# Reading a helical groove: a nanobody against a bacterial peroxiredoxin

## The site and the starting interface

The target is a bacterial peroxiredoxin, or possibly one domain of it. Its binding site poses a mixed problem. Two helices offer a greasy strip (Phe24, Phe25, Val29, Ala32, Met33, Phe70, Ala77), but charged groups line it: Asp34, Asp69, Glu73 and Glu76, with Lys65, Lys72 and Lys80 among them. A binder must bury hydrophobic surface without leaving charges or backbone polar groups unsatisfied.

Target sequence: MAKKLLIMLVNTDPRNGEELGAPFFQASVAAAMDYEVEVVCTATAGRLMKKGVAEKLVVKEGSPKTVYDFIKEAHEAGVKFLCCSPNLDLFDMTKEDLIPECSGIVGGAYVIEEVMEGDNTKVLSY

The binder is a nanobody, numbered sequentially along the chain shown.

Starting binder sequence: QVQLQESGGGLVQAGGSLRLSCAASGSTSIFHWMGWYRQAPGKQREFVAISSLLFPFYAGSVKGRFTISRDNAKNTVYLQMNSLEPEDTAVYYCNVRQNQVKYWGQGTQVTVSA

The predicted pose of the binder on its target:
Amino acid sequence: MAKKLLIMLVNTDPRNGEELGAPFFQASVAAAMDYEVEVVCTATAGRLMKKGVAEKLVVKEGSPKTVYDFIKEAHEAGVKFLCCSPNLDLFDMTKEDLIPECSGIVGGAYVIEEVMEGDNTKVLSY
Amino acid sequence: QVQLQESGGGLVQAGGSLRLSCAASGSTSIFHWMGWYRQAPGKQREFVAISSLLFPFYAGSVKGRFTISRDNAKNTVYLQMNSLEPEDTAVYYCNVRQNQVKYWGQGTQVTVSA
Repeated sequence: MAKKLLIMLVNTDPRNGEELGAPFFQASVAAAMDYEVEVVCTATAGRLMKKGVAEKLVVKEGSPKTVYDFIKEAHEAGVKFLCCSPNLDLFDMTKEDLIPECSGIVGGAYVIEEVMEGDNTKVLSY
Repeated sequence: QVQLQESGGGLVQAGGSLRLSCAASGSTSIFHWMGWYRQAPGKQREFVAISSLLFPFYAGSVKGRFTISRDNAKNTVYLQMNSLEPEDTAVYYCNVRQNQVKYWGQGTQVTVSA
């Protein structure tokens, strides 16, 4: 029985806010269903963890809700947002640049261990 | 500490309706997540419905029959249950979430007779 949902944002460009609706919706629903939920922001999606970025993005044009609003709601539900450590160097970020909803920084070893050794972990990639 | 009080449970015939209420106290902040879970005898607790400040979510088994709503001024969440079936019989628990902490009510019994 799966107990953890790991959502990887790999191919998601946050400038195309429509791509973020599904992963944040799935994360929030899974947390509401009492699963342990982690969202790992990699590649260009790593910018979502930097202060000042997500609050300027929308999932749907014309919506009063920002991407940051969705992050805050997911975080309140219990979703842990994780930043991939190479993204800090890639985007010239320090730990102090991270939004408070970011629960931590992880590297490739963490992700590989979860995927390959986590018998109770299921993965969705976006 | 956050306290949750459920009410509105009872016995109802199949096809009938009930409205559950859950009042939260012990916090000055609005709760972003308020919702309902249920547990039938011998089964694990299951998700029924939850409402964020953005939108509601429903379990597939209740979608279209149950409606969640909230009154943020009263820190109260409601569950309107229509077209009740015997399979809806369970103890219904209120849940709120704040700062990644989950708070649970003590439950209210809903019994749907054939």

Every structure and every verdict on binding below was computed, not measured.

In the starting model, Trp33 of CDR1 and Phe55 and Phe57 of CDR2 covered the greasy strip. In CDR3, Arg97 and Lys102 paired with the target's Asp34, while Gln100 reached the loop around His75 and Val79.

## CDR2 and the CDR3 contacts

Trial 1 combined p.Leu53Phe/p.Gln100Asp. Leu53, in CDR2, only grazed the target's Glu73. The Gln100 side chain hydrogen-bonded to the backbone of His75 and Val79 and lay against His75 and Gly78. The variant was predicted to bind more weakly than the incumbent, the starting design, which was kept. No trustworthy placement emerged for either new residue. A likely factor is the loss of glutamine's neutral amide, though the paired substitution clouds this.

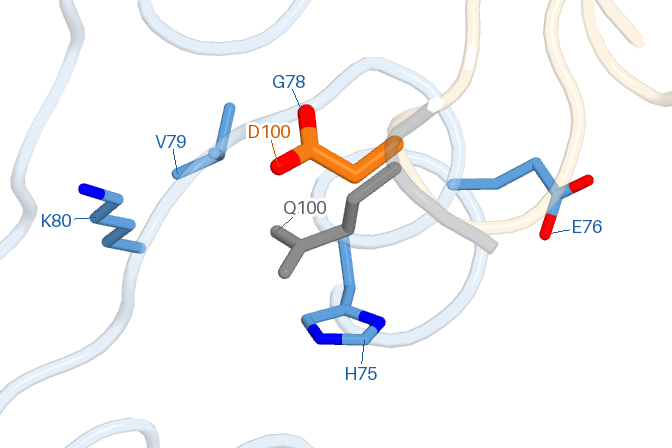
Binder substitution p.Gln100Asp near the target's His75, Glu76, Gly78, Val79 and Lys80, with the old side chain in gray, the new one in orange and target residues in blue. These views use one predicted model apiece and draw its polar contacts as dashes; the discussion ignores those that don't recur across predictions.

Trial 2 paired p.Leu53Ala/p.Lys102Met. Lys102, in CDR3, formed a salt bridge with the target's Asp34; Leu53 still made only its slight contact with Glu73. Predicted affinity decreased, and the incumbent stayed. The model gave no reliable new contacts. Methionine is uncharged and cannot replace the salt bridge, which probably contributed.

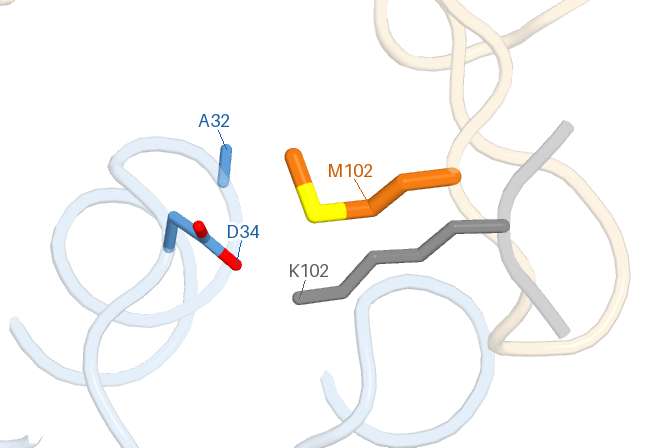
Binder substitution p.Lys102Met beside the target's Ala32 and Asp34.

Trial 3 tested p.Arg97Lys/p.Gln100Glu in CDR3. Arg97 was a hub: its side chain hydrogen-bonded to the backbone of Ala31, Ala32 and Ala77, packed against both Ala32 and Ala77, and paired with Asp34. Gln100 held the His75–Val79 loop as before. This was a poorer predicted binder than the incumbent, which was retained. The new interface could not be placed with confidence. Lysine keeps the positive charge but has fewer hydrogen-bonding groups than arginine, a plausible cost that cannot be separated from the change at 100.

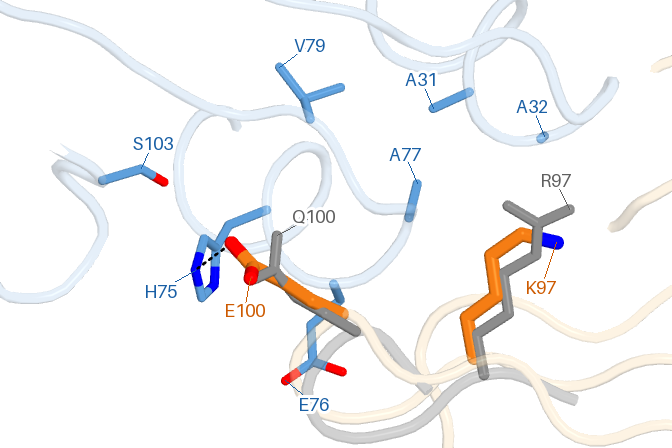
Binder substitutions p.Arg97Lys and p.Gln100Glu near the target's Ala31, Ala32, His75, Glu76, Ala77, Val79 and Ser103.

Trial 4 made four substitutions, p.Ser52Asp/p.Arg97Tyr/p.Asn99Arg/p.Lys102Asp. Ser52, in CDR2, hydrogen-bonded to the target's Glu73; Asn99 used its backbone to bond to Glu76; Arg97 and Lys102 both paired with Asp34. Together the changes were predicted to be strongly deleterious, so the incumbent remained. The model settled on no dependable pose. Removing both positive partners of Asp34, and setting an acid in place of one, probably hurt, but no single change can be blamed.

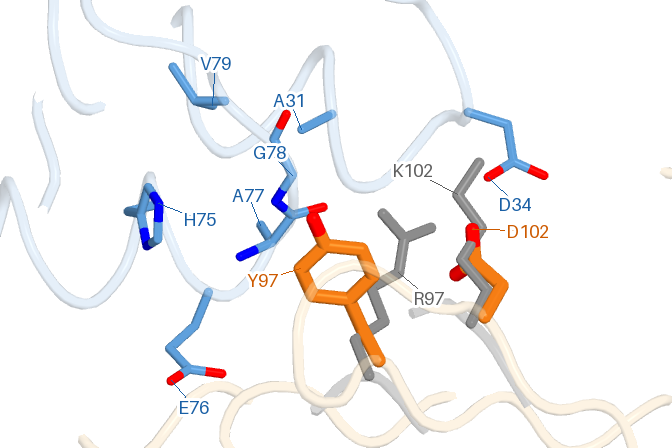
Binder substitutions p.Arg97Tyr and p.Lys102Asp, laid onto the earlier design's pose, near the target's Ala31, Asp34, His75, Glu76, Ala77, Gly78 and Val79.

Trial 5 joined p.Phe57Trp/p.Asn99Asp. Phe57, in CDR2, packed against the target's Phe25 and Val29, and Asn99 kept its backbone bond to Glu76. The pair was predicted to be neutral, and the incumbent was not replaced. Trp57 covered the same two residues, one aromatic standing in for another. Asp99 preserved the backbone bond despite sitting near the like-charged Glu76.

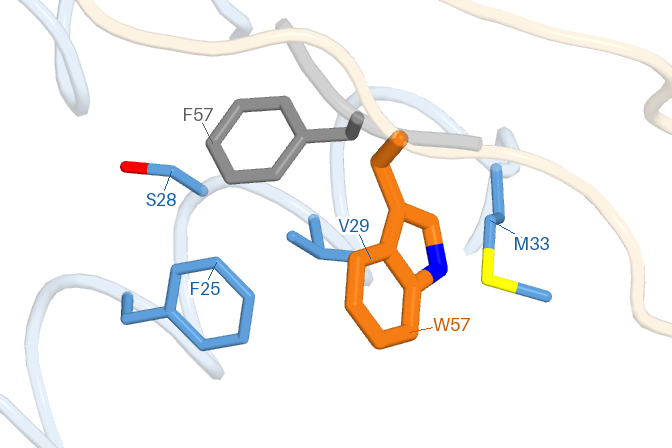
Binder substitution p.Phe57Trp against the target's Phe25, Ser28, Val29 and Met33.

## The CDR2 face and the CDR1 centre

Trial 6 introduced p.Ile50Val/p.Phe55Tyr, both in CDR2. Ile50 packed against the target's Ala32, and Phe55 against Phe25 and Phe70. The variant was predicted to bind more tightly and became the new incumbent. Val50 still met Ala32, but Tyr55 had no lasting contact. Elsewhere His32 gained Glu73, while Trp33 lost Glu76 and Leu54 lost Lys65 and Phe70. These contacts do not explain the gain.

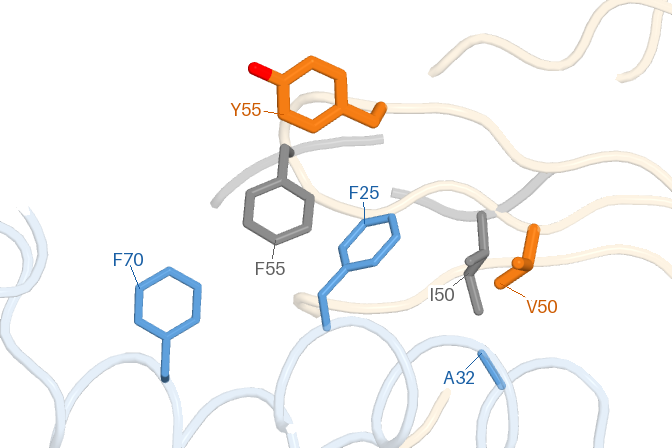
Binder substitutions p.Ile50Val and p.Phe55Tyr near the target's Phe25, Ala32 and Phe70.

Trial 7 carried p.Trp33Leu/p.Leu54Gln. Trp33, in CDR1, packed against the target's Ser28, Ala32, Glu73 and Ala77, and its side chain hydrogen-bonded to the backbone of Glu73. Leu54, in CDR2, by now touched nothing steadily. Predicted affinity increased by a large margin, and this design became the incumbent. Leu33 kept only Ser28 and Glu73, but the Gln54 side chain bonded to the backbone of Gly21 and packed against Gly21, Phe25 and Phe70. Leu53 also gained a backbone bond to Lys65 and packing against it. A smaller residue at 33 may let CDR2 sit closer, though the two substitutions were not separated.

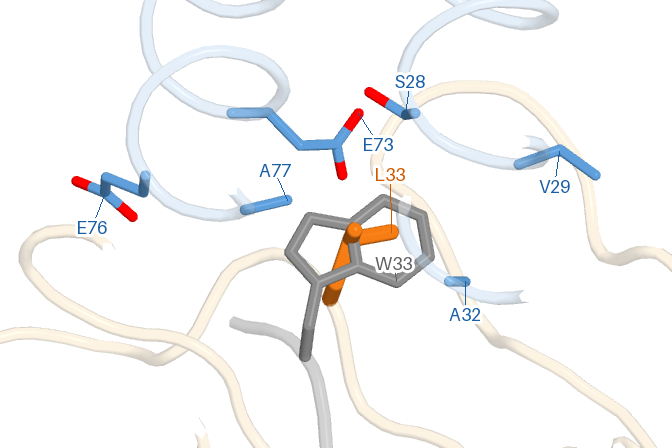
Binder substitution p.Trp33Leu near the target's Ser28, Val29, Ala32, Glu73, Glu76 and Ala77.

Trial 8 rebuilt much of CDR2 with p.Leu53Pro/p.Gln54Leu/p.Tyr55Lys/p.Phe57Tyr. Leu53 now made backbone bonds to the target's Lys65 and Glu73 and packed against Lys65, Asp69, Phe70 and Glu73. Gln54 held Gly21, Phe25 and Phe70; Tyr55 touched Phe25; Phe57 covered Phe25 and Val29. The result was a much poorer predicted binder, and the incumbent stood. Its contacts could not be assigned reliably. Proline is ill suited to preserving backbone hydrogen bonds, one possible cause among four changes.

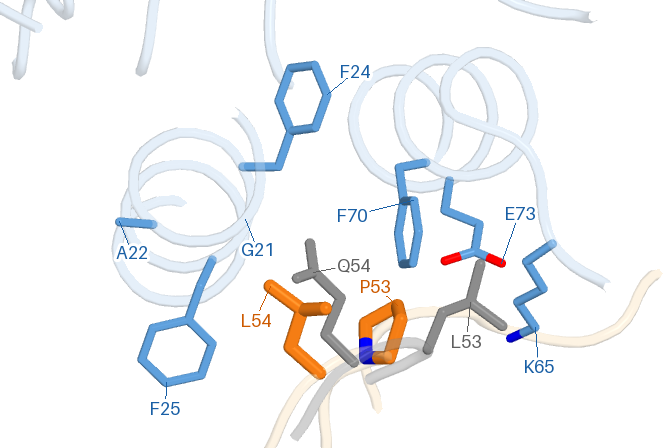
Binder substitutions p.Leu53Pro and p.Gln54Leu near the target's Gly21, Ala22, Phe24, Phe25, Lys65, Phe70 and Glu73.

## Position 33 and its neighbours

Trial 9 set p.Leu33Trp/p.Gln100Arg into the incumbent. Leu33 touched the target's Ser28 and Glu73. Gln100 hydrogen-bonded to His75, packed against His75 and Gly78, and shared a backbone-to-backbone bond with Glu76. The pair was predicted to bind far more weakly and was not carried forward. The whole pose shifted. Trp33 gained Ala32, Glu76 and Ala77, and its side chain bonded to the backbone of Glu73, but Leu53 lost its hold on Lys65. Arg100 bonded to Ser103 near the like-charged Lys80, without the backbone bond to Glu76. The bulk of tryptophan may have displaced the loops, but arginine's share is unresolved.

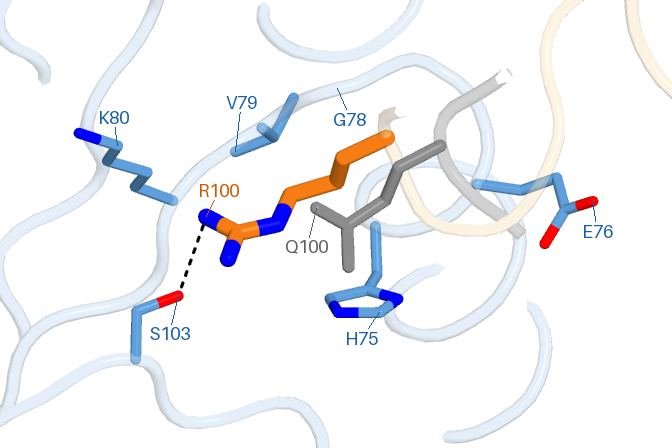
Binder substitution p.Gln100Arg near the target's His75, Glu76, Gly78, Val79, Lys80 and Ser103.

Trial 10 tried p.Leu33Phe/p.Pro56Ile. Leu33 had the same two partners, Ser28 and Glu73, while Pro56 of CDR2 made only fleeting contact with the target's Phe25. The change was predicted to be highly deleterious, leaving the incumbent in place. Phe33 moved onto Ala32 and Ala77, and Ile56 touched nothing steadily. Leu53 lost its packing against Lys65, Asp69 and Phe70, even as Ser52 and Gln54 gained hydrogen bonds to Glu73 and Lys65. A bulkier ring at 33 may again have disturbed CDR2.

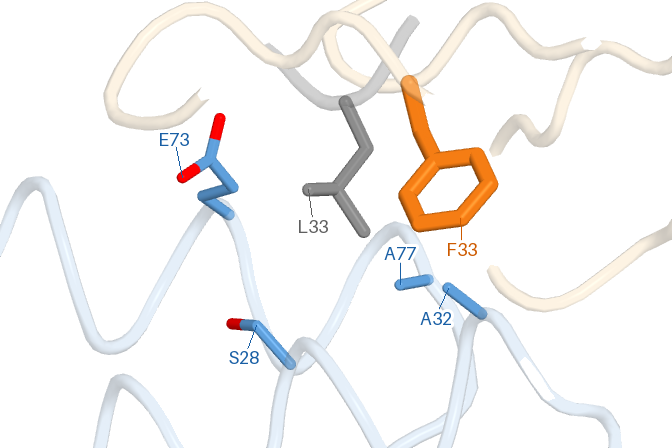
Binder substitution p.Leu33Phe near the target's Ser28, Ala32, Glu73 and Ala77.

Trial 11 spread p.His32Arg/p.Val50Ile/p.Gln54Ala/p.Gln100Leu over all three loops. His32, in CDR1, packed against the target's Glu73 and hydrogen-bonded to Glu76. Val50 met Ala32, and Gln54 and Gln100 kept the contacts already described. Predicted affinity fell sharply, and the incumbent was kept. Arg32 formed salt bridges with Asp69 and Glu76, though close to Lys72. Ala54 retained only Phe70, Leu100 only His75, and Arg97 lost its bonds to the backbone of Ala31 and Ala32. New charge pairs evidently did not offset the rest of the modelled changes; loss of the polar groups at 54 and 100 is a reasonable suspect.

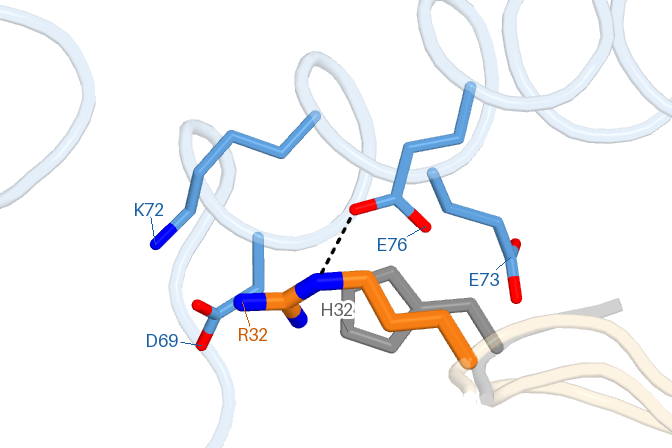
Binder substitution p.His32Arg near the target's Asp69, Lys72, Glu73 and Glu76.

Trial 12 combined p.Leu33Trp/p.Tyr55Trp. Leu33 still rested on Ser28 and Glu73, and Tyr55 on the target's Phe25. This was a far poorer predicted binder, so the incumbent remained. Trp33 made the broader set of contacts, with Ser28, Ala32, Glu73, Glu76 and Ala77, yet Leu53 lost Lys65 and Phe47 lost Ala32. Trp55 had no stable partner. As in trial 9, tryptophan's own contacts came with a loosened CDR2, perhaps because of its size.

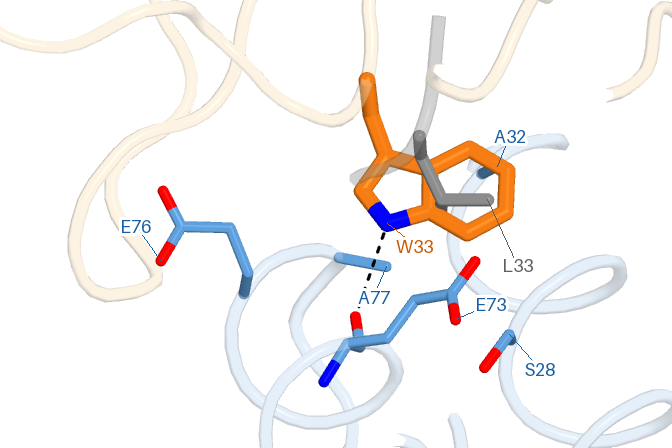
Binder substitution p.Leu33Trp near the target's Ser28, Ala32, Glu73, Glu76 and Ala77.

## The CDR3 tip and the outer loops

Trial 13 brought together p.Thr28Ile/p.Met34Arg/p.Phe57Asp/p.Gln100Arg. Thr28 and Met34, in CDR1, had no steady target contact; Phe57 covered Phe25 and Val29; Gln100 held His75, Gly78 and Glu76. The set was predicted to be beneficial and became the incumbent. The Arg100 side chain now bonded to the backbone of His75, Gly78 and Val79 and also to His75 itself, with the backbone bond to Glu76 intact. Asp57 kept only Phe25, and residues 28 and 34 still touched nothing. Phe31 gained Asp69 and Lys72. Arginine's extra hydrogen-bonding capacity may have helped, but four changes came together.

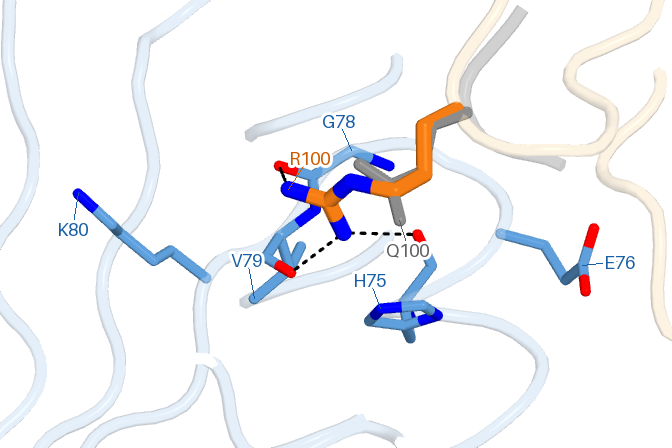
Binder substitution p.Gln100Arg near the target's His75, Glu76, Gly78, Val79 and Lys80.

Trial 14 placed p.Gln98Arg/p.Lys102Leu in CDR3. Gln98 scarcely met the target's Glu76, while Lys102 formed its salt bridge with Asp34. The variant was predicted to bind much more weakly and was dropped in favour of the incumbent. No reliable contacts could be read. Leucine cannot pair with Asp34, which fits the outcome without isolating it.

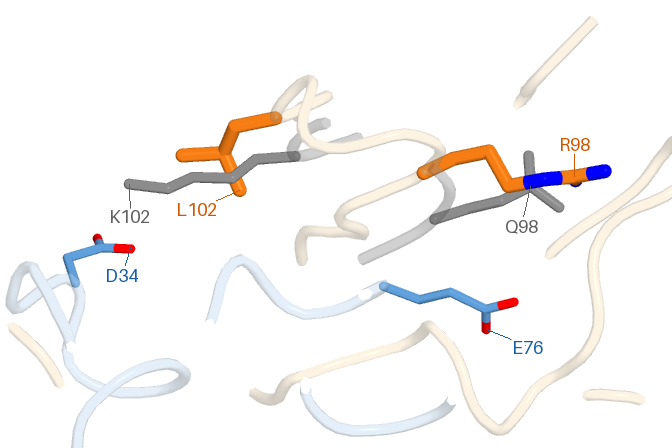
Binder substitutions p.Lys102Leu and p.Gln98Arg near the target's Asp34 and Glu76.

Trial 15 altered CDR1 and CDR2 with p.Phe31Trp/p.Leu53Lys/p.Tyr55Leu/p.Pro56Gly. Phe31 packed against the target's Asp69 and Lys72, Leu53 bridged Lys65 to Glu73, Tyr55 touched Phe25, and Pro56 hardly met Phe25. The combination was predicted to be severely deleterious, and the incumbent stayed. The modelled interface was too uncertain to interpret. Putting a charge where Leu53 had packed against Phe70 is one plausible liability.

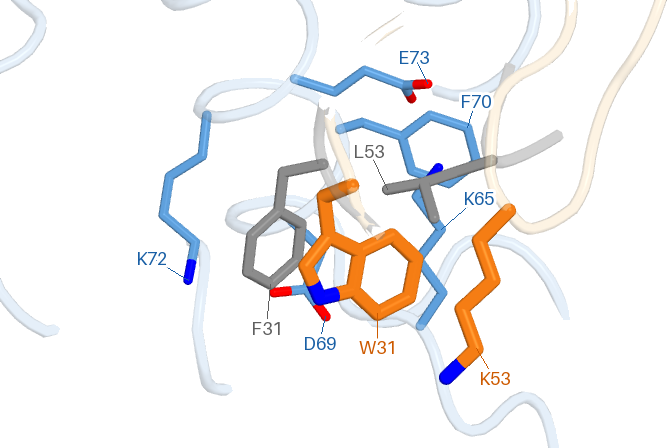
Binder substitutions p.Phe31Trp and p.Leu53Lys near the target's Lys65, Asp69, Phe70, Lys72 and Glu73.

Trial 16 returned to CDR2 with p.Leu53Lys/p.Gln54Phe. Leu53 and Gln54 began with their established contacts, from Lys65 to Glu73 and around Gly21, Phe25 and Phe70. Predicted affinity dropped greatly, and the incumbent held. Lys53 made a salt bridge with Asp69 and kept its backbone bond to Glu73, but lost Lys65 and Phe70. Phe54 swung onto Lys65, Asp69, Phe70 and Glu73, giving up Gly21 and Phe25. The new salt bridge probably did not repay the lost packing and polar contacts.

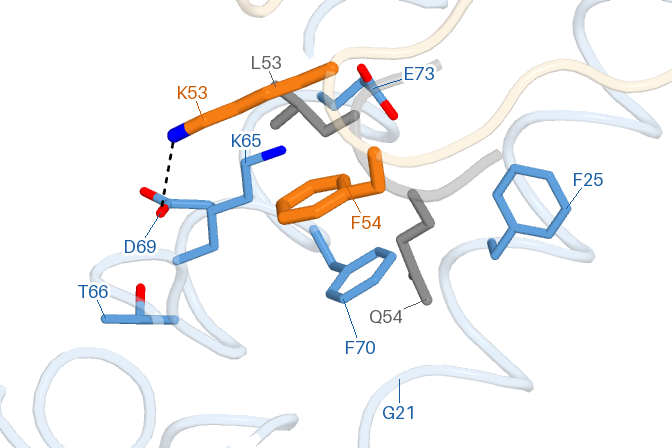
Binder substitutions p.Gln54Phe and p.Leu53Lys near the target's Gly21, Phe25, Lys65, Thr66, Asp69, Phe70 and Glu73.

Trial 17 exchanged two arginines for lysines, p.Arg97Lys/p.Arg100Lys. Arg97 paired with Asp34 and bonded to the backbone of Ala31 and Ala32; Arg100 bonded to the His75–Val79 loop. The pair was a much poorer predicted binder, and the incumbent was retained. Lys97 kept only Ala77. Lys100 still packed against His75 and Gly78 and held Glu76 through its backbone, but its side-chain hydrogen bonds vanished. Since charge was conserved, arginine's greater hydrogen-bonding capacity likely matters here.

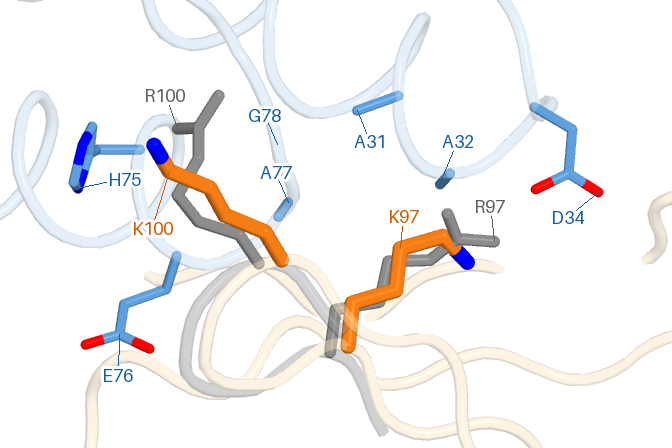
Binder substitutions p.Arg100Lys and p.Arg97Lys near the target's Ala31, Ala32, Asp34, His75, Glu76, Ala77 and Gly78.

Trial 18 tested p.Leu53Met/p.Asn99Tyr. Leu53 had its full set of contacts, and Asn99 its backbone bond to Glu76. The pair left predicted affinity essentially unchanged, and the incumbent was not replaced. Met53 reproduced every contact of Leu53, and Tyr99 kept the backbone bond. Methionine is similarly hydrophobic, and a bond made by the backbone need not depend on the side chain.

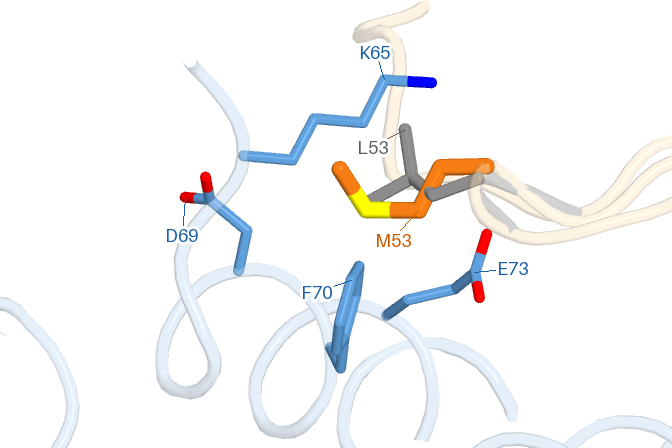
Binder substitution p.Leu53Met near the target's Lys65, Asp69, Phe70 and Glu73.

The best design overall was therefore the one from trial 13, predicted to bind far more tightly than the starting design.

Final binder sequence: QVQLQESGGGLVQAGGSLRLSCAASGSISIFHLRGWYRQAPGKQREFVAVSSLQYPDYAGSVKGRFTISRDNAKNTVYLQMNSLEPEDTAVYYCNVRQNRVKYWGQGTQVTVSA

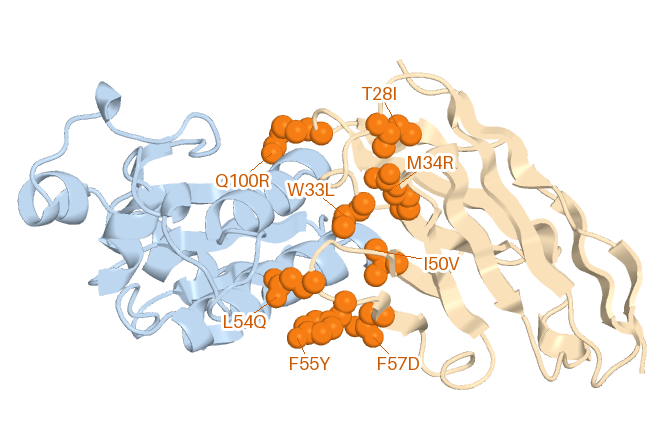
The whole final complex, with the target in pale blue, the binder in pale orange and the side chains that differ from the start as orange spheres.

## What this target wants from a binder

The predictions favor a CDR3 rich in well-placed positive charge. Position 97 calls for arginine, which reaches Asp34 and the backbone of the target's Ala31 and Ala32; lysine and tyrosine appeared only in weaker predicted designs. Position 102 calls for lysine opposite Asp34, and methionine, leucine and aspartate all accompanied losses. At 100, arginine belongs to the best design, but it also appeared in a losing one beside Trp33, so its value may depend on its surroundings. Acids, leucine and lysine there fared poorly in combination.

In CDR2, position 53 favors a flexible hydrophobic residue, leucine or methionine, that also lets the backbone bond to Lys65 and Glu73. Lysine, proline, alanine and phenylalanine all came with losses. Position 54 favors glutamine, whose polar side chain reaches Gly21 while packing against Phe25 and Phe70. A small hydrophobic residue at 50 suits Ala32.

At 33, leucine is favored once CDR2 is engaged; returning to tryptophan, or trying phenylalanine, accompanied large predicted losses. Positions 57 and 99 look more tolerant, although not every change there was tested in a favorable setting. The broad caution is to avoid acids facing Asp34, bulk at 33 and charge at 53, and not to judge a substitution by its own new contacts alone. Most changes were made together, so these preferences remain provisional.